A binder for this site has to cover a largely helical surface where hydrophobic and aromatic side chains lie right beside charged ones, and burying the first kind risks stripping water from the second. The target is a plasmid stabilization protein from unclassified Bacteroidota, and the binder is a nanobody. All structures and binding verdicts here are computed, and none has been tested experimentally.

Target sequence: MEIVWSERASQNLHHIYEYIAHDSVYYAERFVSKMVVSIEKQLISFPHTGRFVPELTHTPYHFLKEVIFGNYRILYNPDNLPHKITIIAVVHAKQKIQKLPIEDWVIE

Starting nanobody: DVQLQASGGGSVQAGGSLRLSCVASQNLSKNALMGWYRQVPGSQRERVALIFLGLSRYAGSVEGRFTISRDNAKNSIYLQMNNLKPEDSAVYYCRADDGDDYWGQGTQVTVSS

Numbering runs sequentially along each chain, without an antibody numbering scheme. Replacements are always in the nanobody, and the residues they contact belong to the target. Each candidate is built on and compared with the parent, the best design so far, which changes only when a candidate beats it.

The first candidate has L to F at position 33 in CDR1 and G to E at position 99 in CDR3. The leucine packs against target E29, and the glycine backbone hydrogen-bonds to R30. The calculation disfavors the pair. F33 still touches only E29, while E99 trades the backbone bond for a salt bridge with K41, apparently a poor exchange.

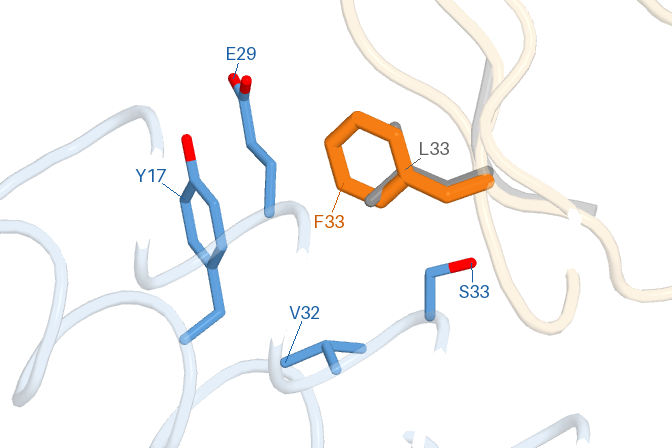
L to F at position 33 near target E29, V32 and S33, with the old side chain gray, the new one orange and target residues blue. Here and below, any dashes link polar atoms that lie close in one sampled model; the description keeps to bonds found in a majority of the models.

Next come L to I at position 33, whose leucine rests on E29, and D to Q at position 101 in CDR3, whose aspartate hydrogen-bonds to Y26 and packs against Y26 and R30. This candidate is predicted to bind better and becomes the parent. I33 reaches target V32 and S33 as well as E29, and Q101 keeps the aspartate's contacts. The branched isoleucine may fit the helix more closely, though either replacement could be responsible.

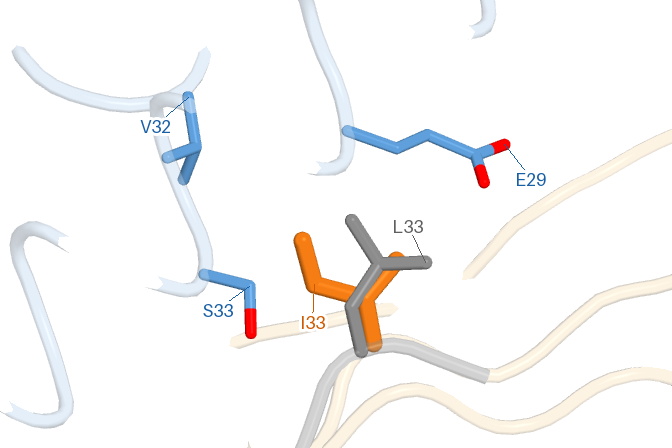
L to I at position 33, with target E29, V32 and S33.

S to D at position 29 in CDR1 is paired with G to D at position 99. The serine grazes E40, and in this parent the glycine backbone bonds to target S33. The modelled interaction gets much weaker. D29 puts a negative charge near E40 and D99 merely brushes V37, suggesting repulsion on top of a lost hydrogen bond.

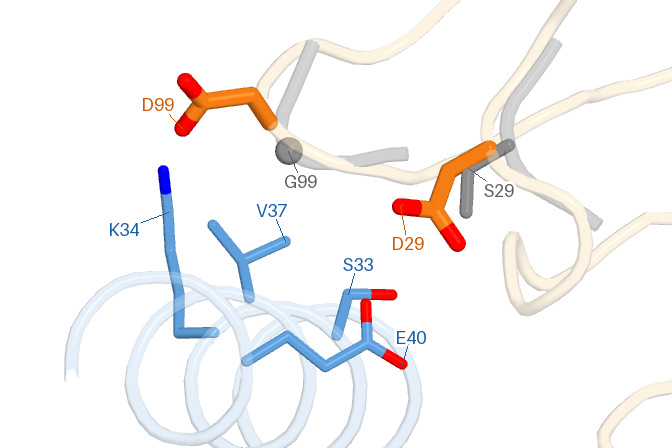
S to D at position 29 and G to D at position 99, with target S33, V37 and E40.

In CDR3, R to L at position 95 and D to Y at position 97 replace residues that form salt bridges with E29 and R30, respectively. The aspartate also hydrogen-bonds to S33. Affinity is expected to fall sharply. L95 hardly reaches E29, and Y97 lies against E29 and S33. Packing seems a poor substitute for two complementary charges.

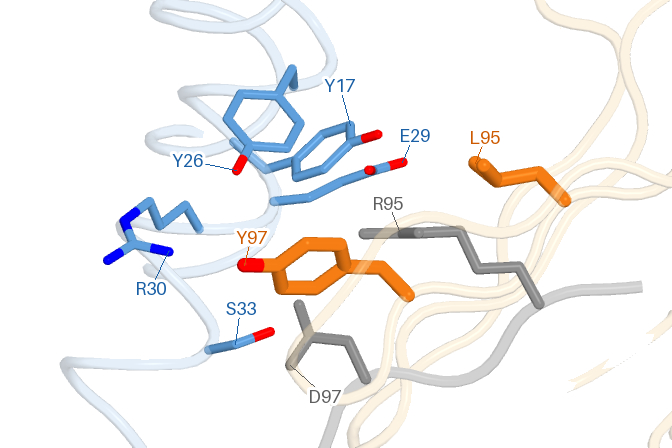
R to L at position 95 and D to Y at position 97, with target E29, R30 and S33.

CDR2 receives F to P at position 52 and L to G at position 53. The phenylalanine packs against L13, H14, Y17 and V32, with a backbone bond to H14, while the leucine covers W5, S10 and L13. The calculation strongly disfavors this candidate and cannot place it reliably. Much hydrophobic surface is gone, and both replacements may disturb the loop's shape.

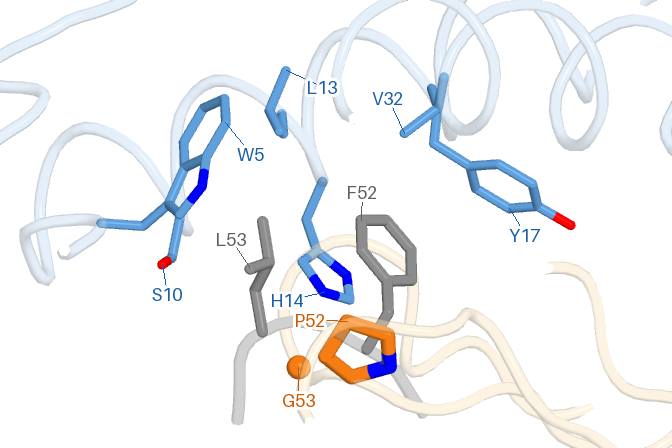
F to P at position 52 and L to G at position 53, overlaid on the parent's pose, with target W5, L13, H14 and Y17.

Another candidate combines S to D at position 56, a CDR2 residue just touching H14, with G to A at position 99, where the backbone bonds to S33. It is predicted to bind far worse. D56 finds no lasting partner, and A99 only skims V37. The backbone bond is lost again, so even a methyl group may hinder the conformation that glycine allows.

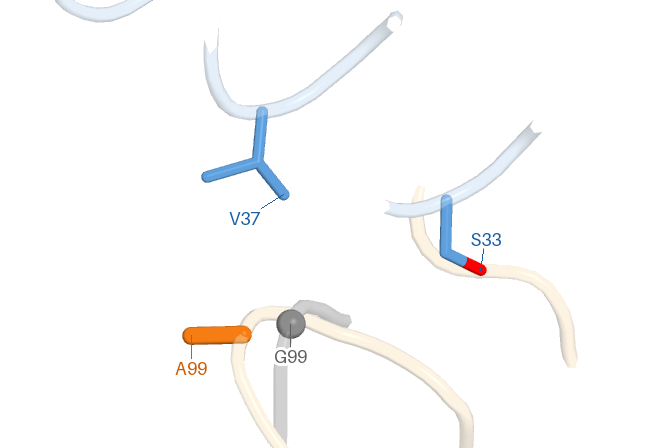
G to A at position 99, with target S33 and V37.

N to I at position 31 changes a CDR1 residue that hydrogen-bonds to E40, and F to Y at position 52 alters the ring lying on L13, H14, Y17 and V32. The modelled interaction weakens greatly, with no dependable binding geometry. Isoleucine cannot make that hydrogen bond, and tyrosine may bring a hydroxyl into greasy surroundings.

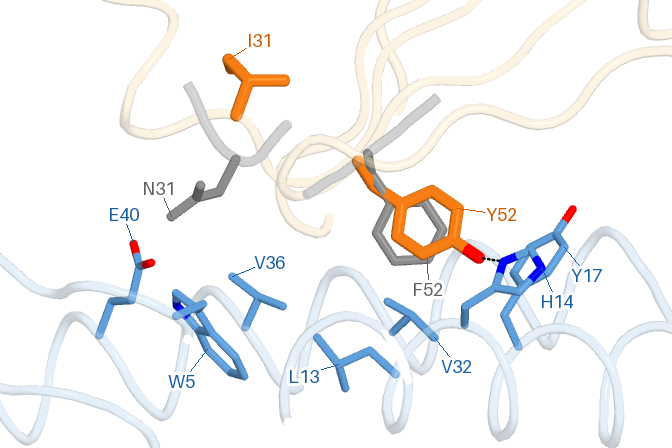
N to I at position 31 and F to Y at position 52, with target L13, H14, V32 and E40.

I to L at position 33 comes with D to E at both positions 97 and 98. The isoleucine contacts E29, V32 and S33, D97 pairs with R30, and D98 lightly touches S33 and V37. These replacements are expected to reduce affinity. L33 retreats to E29 alone, and E98 stays marginal. E97 loses the salt bridge and sits near the like-charged E29, so length appears to matter as well as charge.

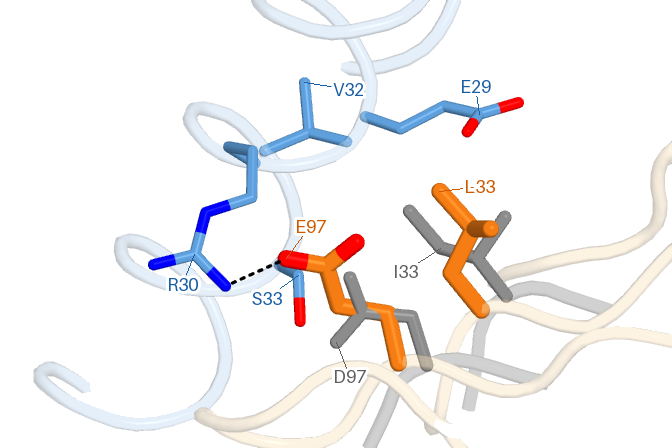
I to L at position 33 and D to E at position 97, with target E29, R30, V32 and S33.

L to F at position 53 and L to T at position 55 replace two CDR2 leucines, the first on W5, S10 and L13, the second on S10, Q11 and H14. Predicted binding is essentially unchanged, and the parent stays. F53 adds V36, while T55 keeps only H14. Gains and losses may cancel, or both positions may be tolerant.

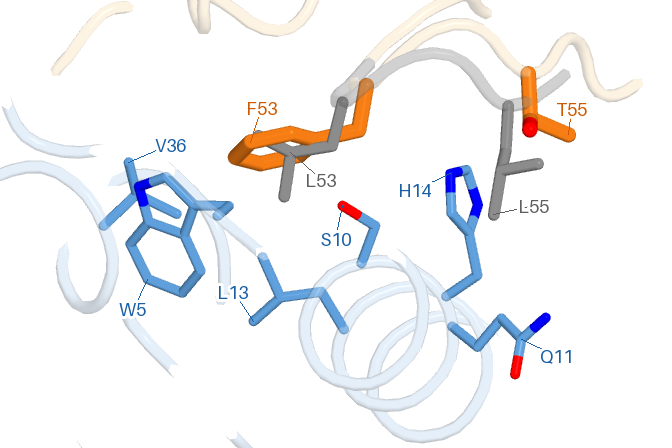
L to F at position 53 and L to T at position 55, with target W5, Q11, H14 and V36.

L to F at position 50, a CDR2 residue packed against Y17, accompanies G to K at position 99, the backbone partner of S33. This combination is heavily disfavored by the calculation, and its placement is uncertain. The ring might crowd Y17, but losing the glycine could be enough.

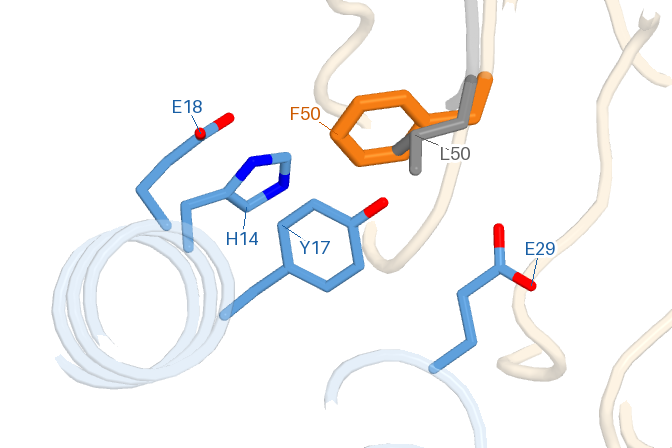
L to F at position 50, with target H14, Y17 and E29.

With F to R at position 52 and L to A at position 53, the residues in question are again those covering the patch around W5, L13 and Y17. Much worse binding is predicted, and no trustworthy arrangement emerges. Arginine would probably be costly to bury here, and alanine offers little surface.

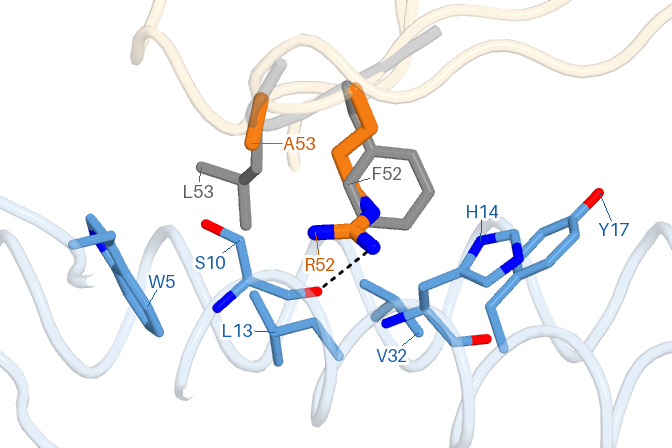
F to R at position 52 and L to A at position 53, with target W5, L13, H14 and Y17.

F to K at position 52 and D to S at position 97 replace the ring beside L13 and V32 and the partner of R30. A large drop in affinity is expected, and the complex cannot be modelled with confidence. Plausibly, both the hydrophobic and the charged parts of the interface suffer.

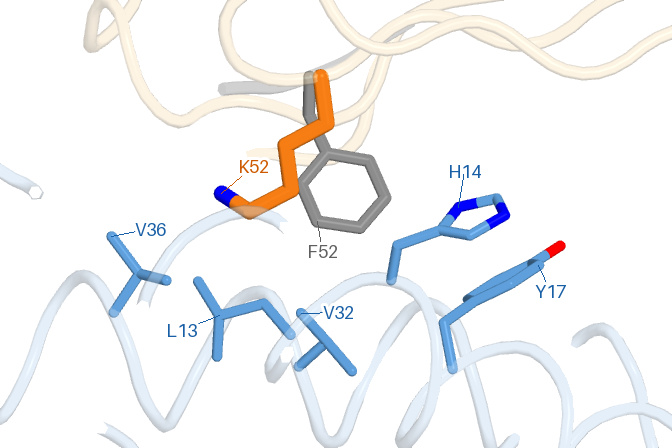
F to K at position 52, with target L13, H14, Y17 and V32.

L to V at position 50 and L to G at position 55 shorten the side chains resting on Y17 and on S10, Q11 and H14, respectively. The modelled interaction gets stronger, and both pass into the new parent. V50 retains Y17, while G55 only grazes H14. Elsewhere, nanobody Y37 gains packing against E29, and R95 against Y26. Less bulk may let the surfaces settle together.

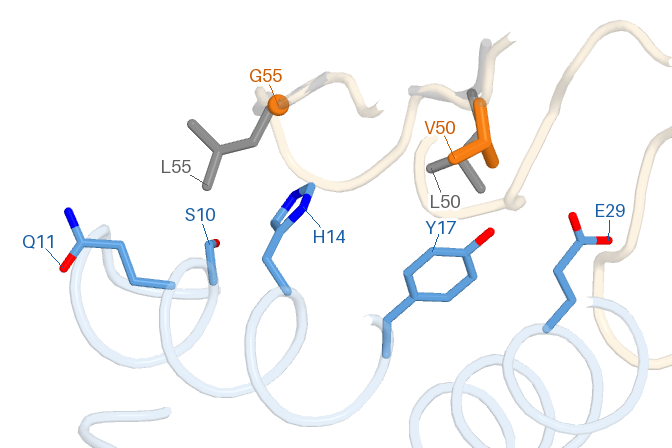
L to V at position 50 and L to G at position 55, with target S10, Q11, H14 and Y17.

The next candidate carries N to S at position 31, R to S at position 57 and D to T at position 98. The asparagine bonds to E40, and the aspartate is peripheral. The arginine, in CDR2, contacts H14 and Y17 and forms a salt bridge with E18. The calculation favors this set, making it the parent. S31 keeps the E40 bond, S57 packs on Y17 and hydrogen-bonds to E18, and T98 remains peripheral. The E18 salt bridge seems dispensable, but the contacts do not explain the gain.

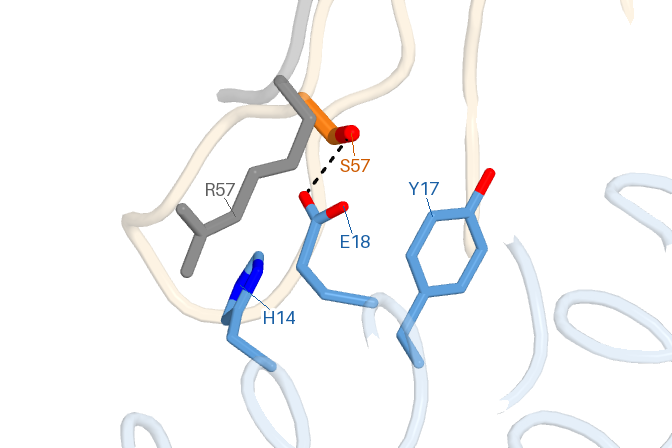
R to S at position 57, with target H14, Y17 and E18.

F to Y at position 52 is now combined with Q to H at position 101. The phenylalanine sits on L13, H14, Y17 and V32, and the glutamine on R30. The candidate is predicted to bind much worse. Y52 hydrogen-bonds to H14 and packs on H14 and Y17 but loses L13 and V32, as though the hydroxyl pulls the ring off the hydrophobic surface. H101 scarcely touches Y26 and R30.

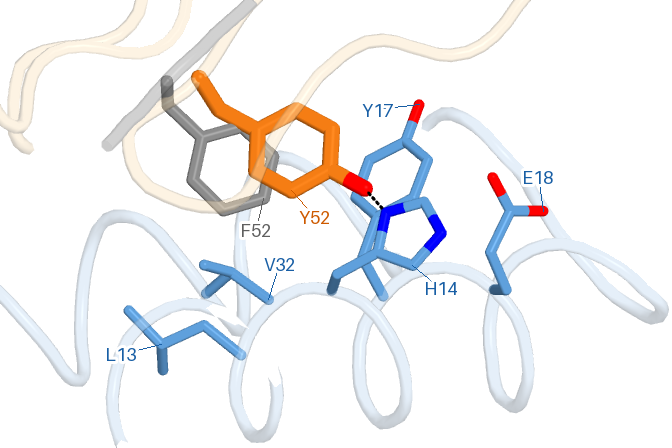
F to Y at position 52, with target L13, H14, Y17 and V32.

S to L at position 31 and D to Q at position 97 change the polar partners of E40 and R30. Together they are expected to reduce affinity substantially. L31 packs against W5, V36 and E40, and Q97 against E29 and S33. The extra packing apparently cannot repay the lost hydrogen bonds and salt bridge.

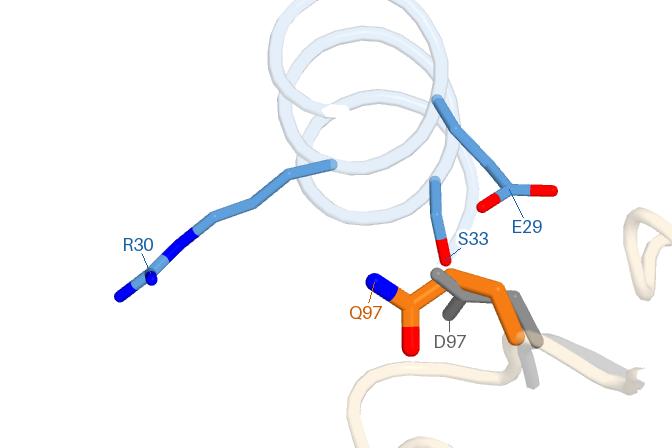
D to Q at position 97, with target E29, R30 and S33.

F to Y at position 52, L to F at position 53 and D to S at position 97 replace the ring on L13 and V32, the leucine on W5 and S10, and the aspartate paired with R30. The modelled interaction becomes far weaker. Y52 exchanges its packing for hydrogen bonds to the backbone of L13 and H14. F53 covers W5, L13 and V36, and S97 keeps only the S33 bond. Since F53 was tolerated earlier, the other two are likelier causes.

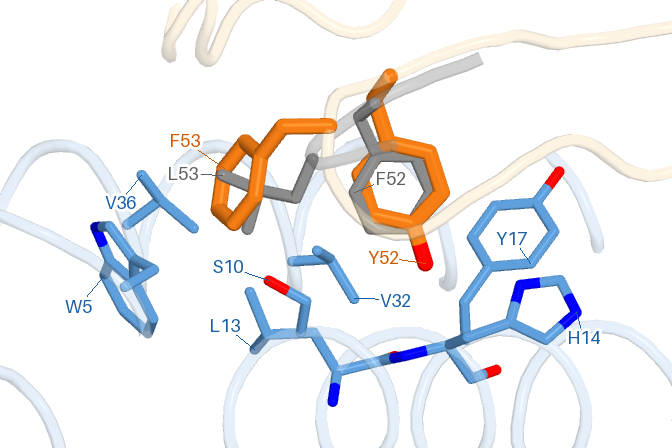
F to Y at position 52 and L to F at position 53, with target W5, L13, H14 and V36.

The best design overall is therefore the parent carrying S31, I33, V50, G55, S57, T98 and Q101. It is predicted to bind far better than the starting nanobody, with a confidently modelled interface.

Final nanobody: DVQLQASGGGSVQAGGSLRLSCVASQNLSKSAIMGWYRQVPGSQRERVAVIFLGGSSYAGSVEGRFTISRDNAKNSIYLQMNNLKPEDSAVYYCRADTGDQYWGQGTQVTVSS

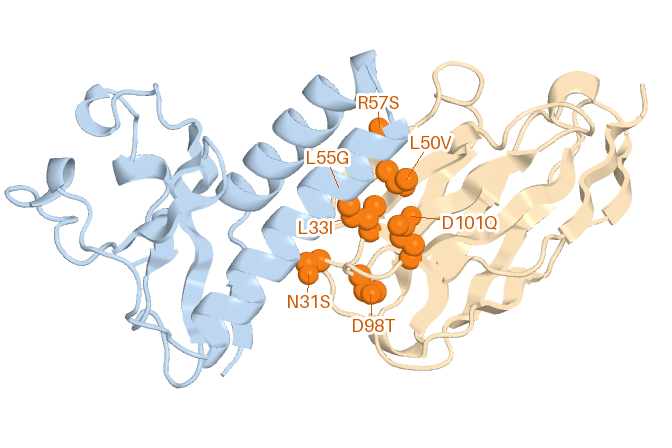
The final complex, with the target pale blue, the nanobody pale orange and side chains that differ from the start as orange spheres.

Because replacements always came in groups, the preferences at single positions are inferences. On the hydrophobic patch, the predictions favor phenylalanine at nanobody position 52 against target L13, H14, Y17 and V32, with a large nonpolar neighbor at 53 covering W5. They also favor isoleucine at 33 against target E29, V32 and S33, and compact residues at 50, 55 and 57 along H14, Y17 and E18.

On the polar side, they favor nanobody R95 and D97 opposite target E29 and R30, a small hydrogen-bonding residue at 31 for E40, and glycine at 99 for backbone bonds to R30 and S33. Glutamine suits position 101 beside R30, while framework Y37 and R47 add hydrogen bonds to target E29 and Y17. The calculations argue against a hydroxyl, charge or proline at 52, any of the side chains tried at 99, a longer or neutral residue at 97, a nonpolar residue at 31 or 95, and an acidic residue facing target E40.